Mutating an antibody Fv against NIF3 1

The antibody covers a mixed surface on the bacterial protein NIF3 1: an acidic helix, the end of a second helix, neighboring strands, and loops bearing tyrosines and prolines. Every structure and binding effect described here is inferred by computation, not measured.

Target: MYKLNFFVPLEDKESVKEALFSIGVGRYEKYESCSFETLGAGQFKPIKDANPYIGKVNKLEKVQEYKVEMICSDELIKEAIKVLKESHPYEEVAYEVFKMEEF

Starting Fv: VH: EVQLVQSGAEVKKPGDSLKISCKGSGYTFTKSYIGWVRQKPGKGLEWMGIINPLISYTRYSPSSLGQVSISVDKSISTAYLQWSSLKASDTAMYYCARKLFGPEVPESEKGQWYWGQGTLVTVSS VL: QSVLTQPPSVSAAPGQKVTISCSGSNSNIGLARVSWYQQLPETAPKLLIYETNKRPSGIPDRFSGSKSGTSATLGITGLQTGDEADYYCGTFDISSDTRVFGTGTKVTVL

Here is the predicted structure of the unmutated complex.
Amino acid sequence: MYKLNFFVPLEDKESVKEALFSIGVGRYEKYESCSFETLGAGQFKPIKDANPYIGKVNKLEKVQEYKVEMICSDELIKEAIKVLKESHPYEEVAYEVFKMEEF
Amino acid sequence: EVQLVQSGAEVKKPGDSLKISCKGSGYTFTKSYIGWVRQKPGKGLEWMGIINPLISYTRYSPSSLGQVSISVDKSISTAYLQWSSLKASDTAMYYCARKLFGPEVPESEKGQWYWGQGTLVTVSS
Amino acid sequence: QSVLTQPPSVSAAPGQKVTISCSGSNSNIGLARVSWYQQLPETAPKLLIYETNKRPSGIPDRFSGSKSGTSATLGITGLQTGDEADYYCGTFDISSDTRVFGTGTKVTVL
Repeated sequence: MYKLNFFVPLEDKESVKEALFSIGVGRYEKYESCSFETLGAGQFKPIKDANPYIGKVNKLEKVQEYKVEMICSDELIKEAIKVLKESHPYEEVAYEVFKMEEF
Repeated sequence: EVQLVQSGAEVKKPGDSLKISCKGSGYTFTKSYIGWVRQKPGKGLEWMGIINPLISYTRYSPSSLGQVSISVDKSISTAYLQWSSLKASDTAMYYCARKLFGPEVPESEKGQWYWGQGTLVTVSS
Repeated sequence: QSVLTQPPSVSAAPGQKVTISCSGSNSNIGLARVSWYQQLPETAPKLLIYETNKRPSGIPDRFSGSKSGTSATLGITGLQTGDEADYYCGTFDISSDTRVFGTGTKVTVL
């Protein structure tokens, strides 16, 4: 079982979540479409050769965005990362994958 | 270059069904959102809803939820707005618009909605 | 549905400056970036400002945008007769999870 975290702009959040839910990410026991999200302030500075969705090369950007967290099965994690990248607006998607311990 | 072509004007009666279309070309249809905007005669712009064509994900504004249906046919790069039973209050200009996303979006397109020409729908007795 | 409030009309002589306000809330303008659209008579809306203060290619720098708190402002300097149109702000609203537009402002060139 994996925990998949990613960062997404306000307007794109629900579309990216649905893309992941549609392949079975966020299923746990008798529940589906499970996620947790936190609104926060992200920042980044695009550098040489970047083509940013928001902002300009060499300018620090601060944006309101969501951190979204989902549980993902071992069987789905590779497909989930592919779907995340395909549905996400950013050139480089900020995401993290953690292996969950079972007790 | 024209990237969105909407279907022609419609004259309908209350209770009629209707499906209007918005055909995209010159861009990757599944790498964009399609939104619908209504403008009633003499009134302002009103956002109706959005669809992600890749996964057919839709989100409606509160005023449009349960009133219309948004869908796509990816094989012909076309989005639809559909009523099962028109009301006279549905008389309006309907615009589709698209916003590109993904790593290959040109600087000239970033953060921008490109609008179709509009479809006038007239519903009267 | 959430609506952004704009003055119904503003007017000025050619060459003068007008400003158009757009009043929202913490769930929209307070968090999200703002766009502005120009609609000439019987045409589709045209984007003037995106990401609050950026101009698309081909939009002159006499159009400017800003926001403070829950309000946004479109500025038009060097007013021309071709600027006579309706102007709308738009943004994302997190409470309804959808886009919203302002009520619209008619600019009249005297």

Numbering is sequential along each chain. Antibody residues are marked VH or VL, and unmarked residues belong to the target. Each variant is compared with the baseline, the best design so far, which is initially the starting Fv.

Variant 1. VH Y57F with VL F92R is predicted to bind far worse. In the baseline, VH Tyr57 in CDR-H2 lies against Glu14, Ser15 and Glu18, while VL Phe92 in CDR-L3 covers Leu10 and Glu11. The variant has no reliable pose, but burying a charge beside Leu10 is a plausible cost.

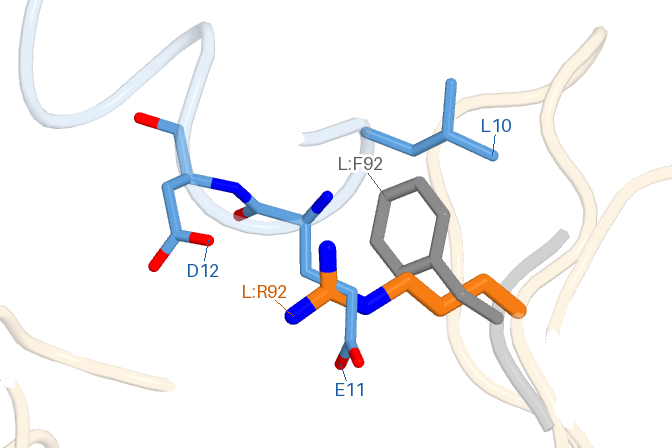
VL F92R overlaid on the baseline pose near Leu10, Glu11 and Asp12, with the old side chain gray, the new one orange and target residues blue. Dashes in these pictures mark polar contacts in a single prediction; the text counts only contacts that most of the models share.

Variant 2. VH Y33W with VL L31S leaves predicted affinity about unchanged. Like the tyrosine, VH Trp33 in CDR-H1 hydrogen-bonds to Asp12 and touches Ser15. VL Ser31 in CDR-L1 gives up the leucine's packing on Leu39 and Gln64, and VH Asn52 loses its hydrogen bond to Ser15. A new contact between VH Leu54 and Ser87 may compensate. Neither mutation is kept.

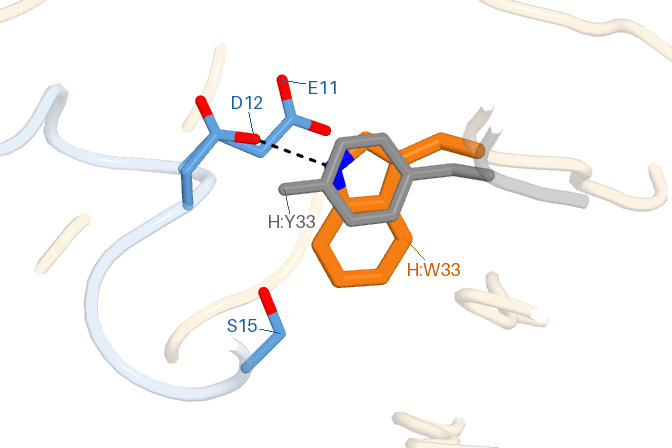
VH Y33W near Glu11, Asp12 and Ser15.

Variant 3. Combining VH Y33W, VH Y57S and VL I94E is expected to reduce affinity. VH Trp33 still bonds to Asp12, but VH Ser57 trades broad helix coverage for a hydrogen bond to Glu18. VL Glu94 leaves Leu10 to bond with Tyr66. The new polar contacts may not repay the lost packing.

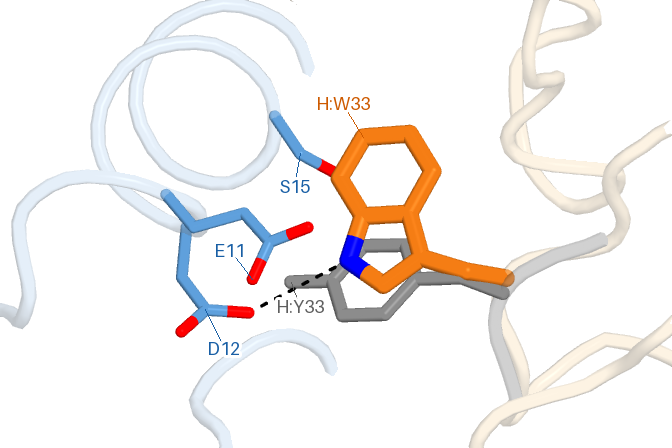
VH Y33W beside Glu11, Asp12 and Ser15.

Variant 4. With VH Y33W, P53T and S108D, predicted affinity falls. VH positions 53 and 108 make no stable target contact before or after. VH Trp33 touches Ser15 but lacks the hydrogen bond to Asp12, and the bond from VH Asn52 to Ser15 also goes, which may loosen the hold on the helix.

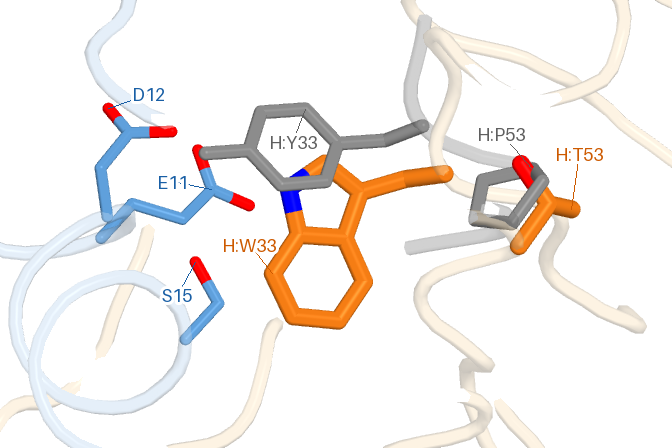
VH Y33W and P53T, with Glu11, Asp12 and Ser15.

Variant 5. VH K99R alone is predicted to bind about as well as the baseline. This CDR-H3 residue switches its salt bridge from Glu11 to Asp12. VH Gly102 gains a backbone hydrogen bond with His88, while VH Phe101 loses contact with Pro89. The exchange appears even, and the baseline stays.

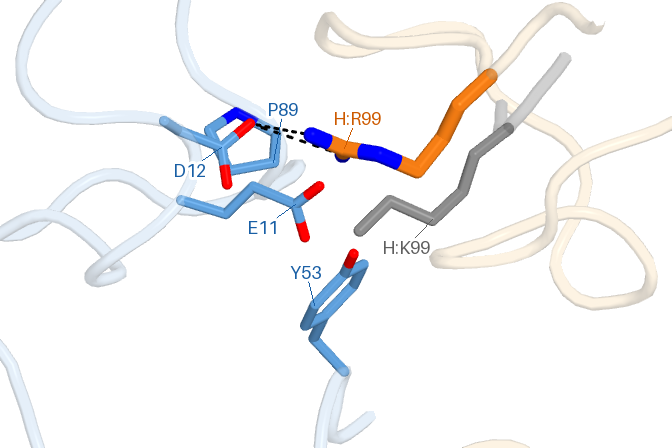
VH K99R with Glu11, Asp12, Tyr53 and Pro89.

Variant 6. For VH Y57P with VL D97L, predicted affinity drops sharply. VL Leu97 removes a negative charge near Glu14, but VH Pro57 removes the aromatic ring that covers the helix and could distort CDR-H2. With no dependable pose, these explanations remain tentative.

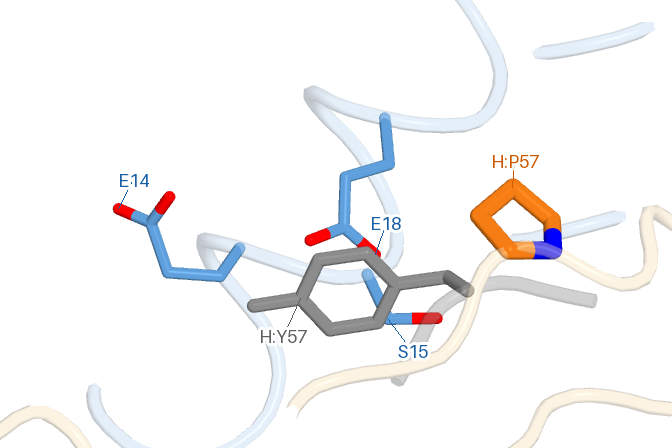
VH Y57P near Glu14, Ser15 and Glu18.

Variant 7. Together, VH L54G, Y57F and G111M are expected to enhance affinity. VH Gly54 sheds only a glancing contact with Glu86, and VH Phe57 preserves the packing on Glu14, Ser15 and Glu18. In CDR-H3, VH Met111 reaches Tyr53 where glycine made no steady contact, and VH Ile55 now touches Ser15. Added nonpolar contact may explain the gain, though no mutation is tested alone. All three enter the baseline.

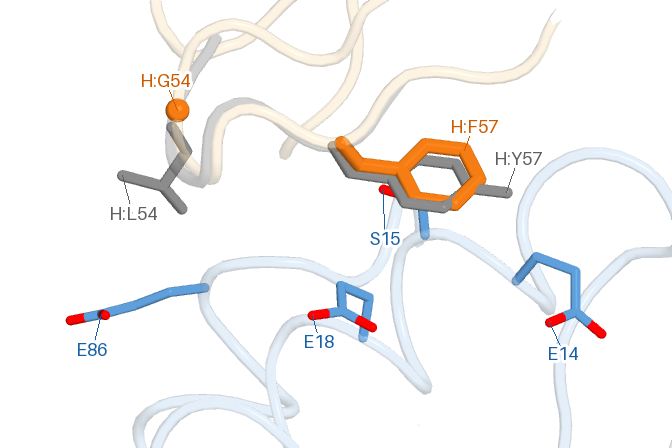
VH Y57F and L54G, with Glu14, Ser15, Glu18 and Glu86.

Variant 8. VH K99R on this baseline is predicted to bind better. Again the salt bridge moves from Glu11 to Asp12, VH Gly102 bonds with His88, and VH Phe101 leaves Pro89. This time VH Lys31 also trades a bond to the backbone of Glu86 for a salt bridge, and VH Glu107 meets Tyr53. These additions may be why a previously neutral mutation now helps. It is carried forward.

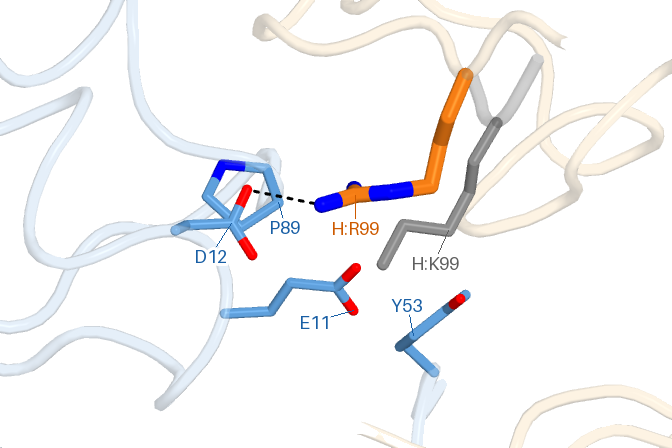
VH K99R among Glu11, Asp12, Tyr53 and Pro89.

Variant 9. VH P103F with VL L31F is expected to reduce affinity greatly. VL Phe31 keeps the leucine's contacts with Leu39 and Gln64, while VH position 103 moves from Glu86 to Glu91. The VH Lys31 salt bridge and VH Glu107 packing disappear, perhaps because the proline helped shape CDR-H3.

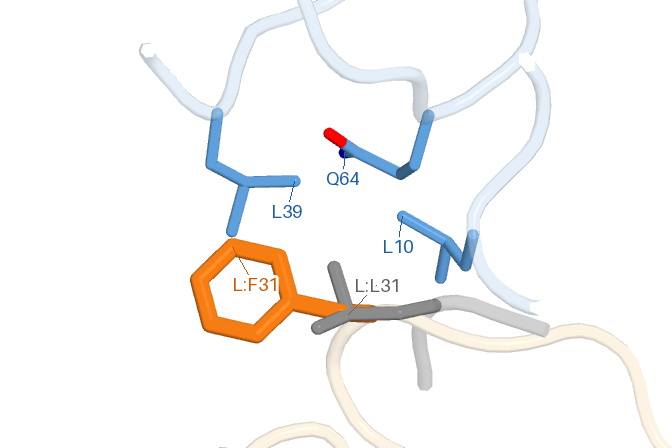
VL L31F with Leu10, Leu39 and Gln64.

Variant 10. Predicted affinity falls steeply with VH N52I and VL L31S. VH Ile52 touches Ser15 but cannot hydrogen-bond through its side chain, although VH Tyr33 picks up a bond there. VL Ser31 again only grazes the target, and hydrogen bonds to the backbones of His88 and Tyr53 vanish. Since VL L31S was tolerated in variant 2, suspicion falls on VH N52I or the combination.

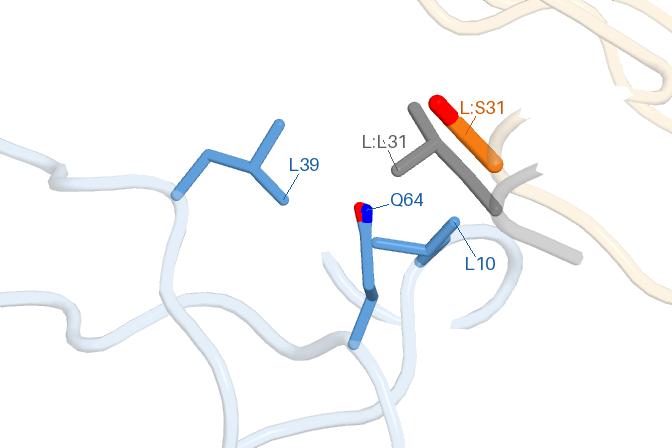
VL L31S with Leu10, Leu39 and Gln64.

Variant 11. The set VH F57Y, VH E107W and VL I94M is inferior by the computed score. VH Tyr57 covers the same helix residues as phenylalanine. VH Trp107 adds Asn51 and Pro52 to its Tyr53 contact, and VL Met94 adds Tyr66 to Leu10. These broader contacts do not explain the decline.

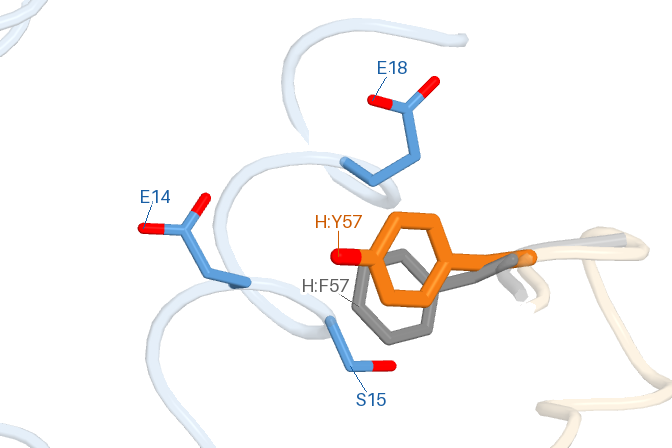
VH F57Y against Glu14, Ser15 and Glu18.

Variant 12. VH Y33S with VL E51W and K54L is predicted to bind much worse. VH Ser33 loses the tyrosine's hold on Asp12 and Ser15. In CDR-L2, VL Trp51 shifts from Tyr53 to Ile54 and Val63, while VL Leu54 lacks the lysine's hydrogen bond to the Tyr53 backbone. Weakening two regions at once probably outweighs the new packing.

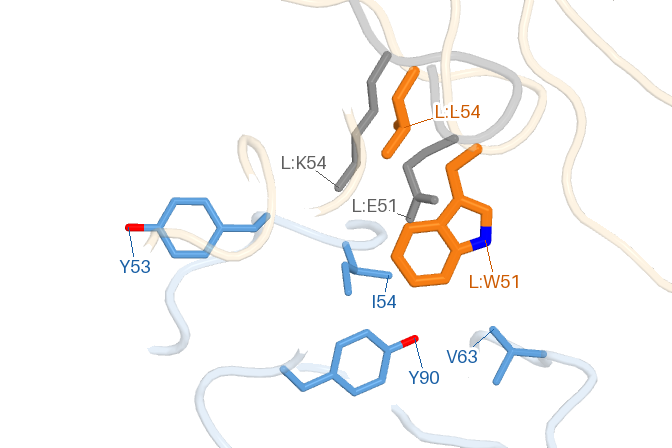
VL E51W and K54L near Tyr53, Ile54, Val63 and Tyr90.

Variant 13. VH F57R with VH M111S brings a large fall in predicted affinity. Despite the acidic surroundings, VH Arg57 forms no salt bridge and touches only Glu18. VH Ser111 replaces packing on Tyr53 with a hydrogen bond. VH Arg59 gains helix contacts, but VH Tyr33 and Asn52 lose their hydrogen bonds. Nonpolar packing seems to suit these sites better.

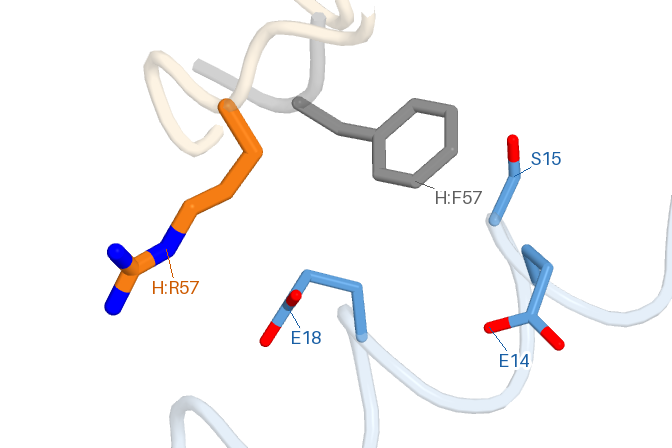
VH F57R beside Glu14, Ser15 and Glu18.

Variant 14. VH R99I, VH G102R and VL L31Y are together expected to reduce affinity severely. VH Ile99 forfeits the Asp12 salt bridge, VH Arg102 engages Pro89 in place of the backbone bond with His88, and VL Tyr31 retains Leu39 but not Gln64. The whole pose shifts, suggesting that the lost contacts helped position the antibody.

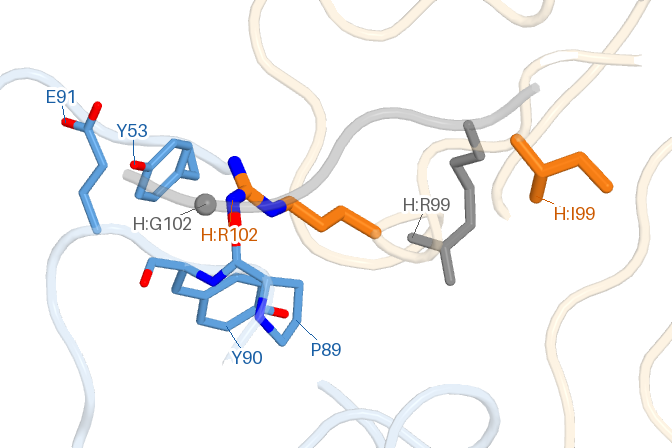
VH G102R and R99I near Tyr53, Pro89, Tyr90 and Glu91, with the old binder overlaid on the new pose.

Variant 15. VH Y33W alone is predicted to bind far worse. The tryptophan keeps the contacts with Asp12 and Ser15, and VH Arg99 gains a salt bridge to Glu11. However, the VH Asn52 bond to Ser15, VH Ile55 packing on Glu18 and VH Lys31 salt bridge are lost. The larger ring may disturb its neighbors, at a cost that depends on context, given the neutral result in variant 2.

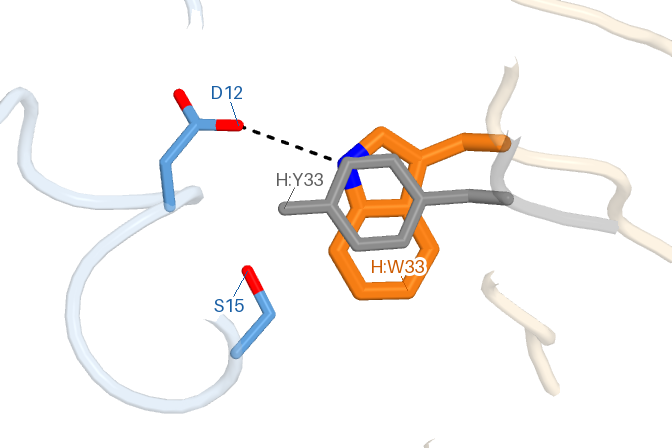
VH Y33W with Asp12 and Ser15.

Variant 16. With VH K110F and VL D97E, predicted affinity rises. VH Lys110 rested on Tyr53 alone, whereas phenylalanine contacts both Tyr53 and Tyr90. VL Glu97 brings a negative charge close to Glu14, which the aspartate only brushed. The VH Lys31 salt bridge and a hydrogen bond from VL Arg33 to Tyr90 are lost. Aromatic packing is the likelier source of the gain, though it is not isolated. Both mutations are kept.

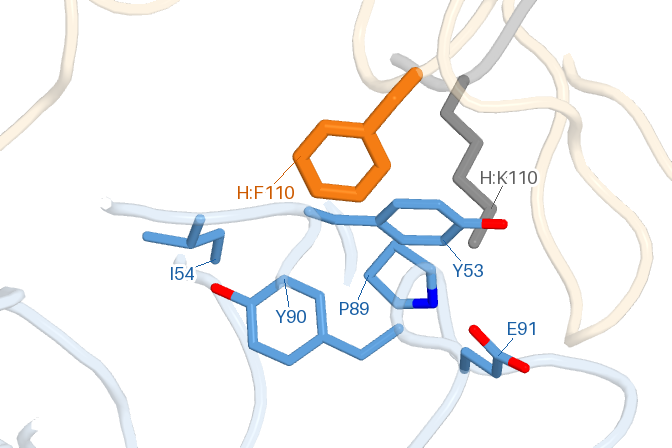
VH K110F with Tyr53, Ile54, Pro89, Tyr90 and Glu91.

Variant 16 is the best design overall, carrying VH L54G, Y57F, K99R, K110F and G111M, plus VL D97E. Its interface is modelled with confidence, and it is predicted to bind far better than the starting Fv.

Final Fv: VH: EVQLVQSGAEVKKPGDSLKISCKGSGYTFTKSYIGWVRQKPGKGLEWMGIINPGISFTRYSPSSLGQVSISVDKSISTAYLQWSSLKASDTAMYYCARRLFGPEVPESEFMQWYWGQGTLVTVSS VL: QSVLTQPPSVSAAPGQKVTISCSGSNSNIGLARVSWYQQLPETAPKLLIYETNKRPSGIPDRFSGSKSGTSATLGITGLQTGDEADYYCGTFDISSETRVFGTGTKVTVL

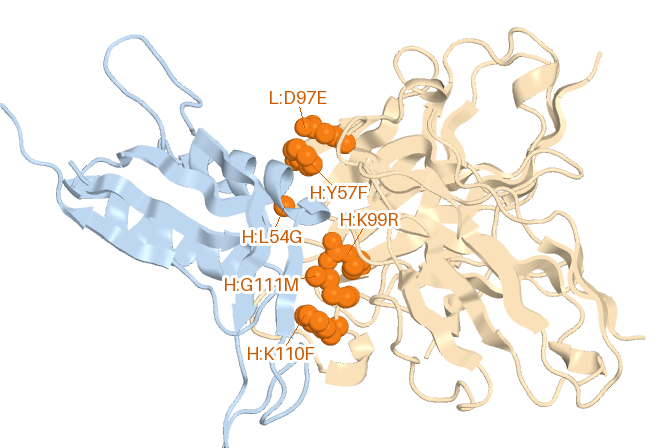
The final complex, with the target pale blue, the binder pale orange and mutated side chains as orange spheres.

On the acidic helix, the predictions favor precise polar contacts surrounded by packing. VH Tyr33 and Arg99 engage Asp12, VL Arg99 pairs with Glu11, and VH Asn52 bonds to Ser15. An aromatic ring at VH 57 covers Glu14, Ser15 and Glu18, next to VH Ile55, while nonpolar VL Phe92 and Ile94 cover Leu10.

At the target's loops, they favor hydrophobic CDR-H3 side chains: VH Phe110 on Tyr53 and Tyr90, and VH Met111, which ends up on Pro9 and Pro89. VH Gly102 supplies a backbone bond to His88, with VH Pro103 possibly supporting the loop's shape.

The clearest mutation to avoid in the improved antibody is VH Y33W. Evidence from combined mutations also argues against removing the ring at VH 57, the hydrogen bond at VH 52 or the positive charge at VH 99, and against adding charge beside Leu10. Neither extra bulk nor a complementary charge is enough by itself to raise predicted affinity.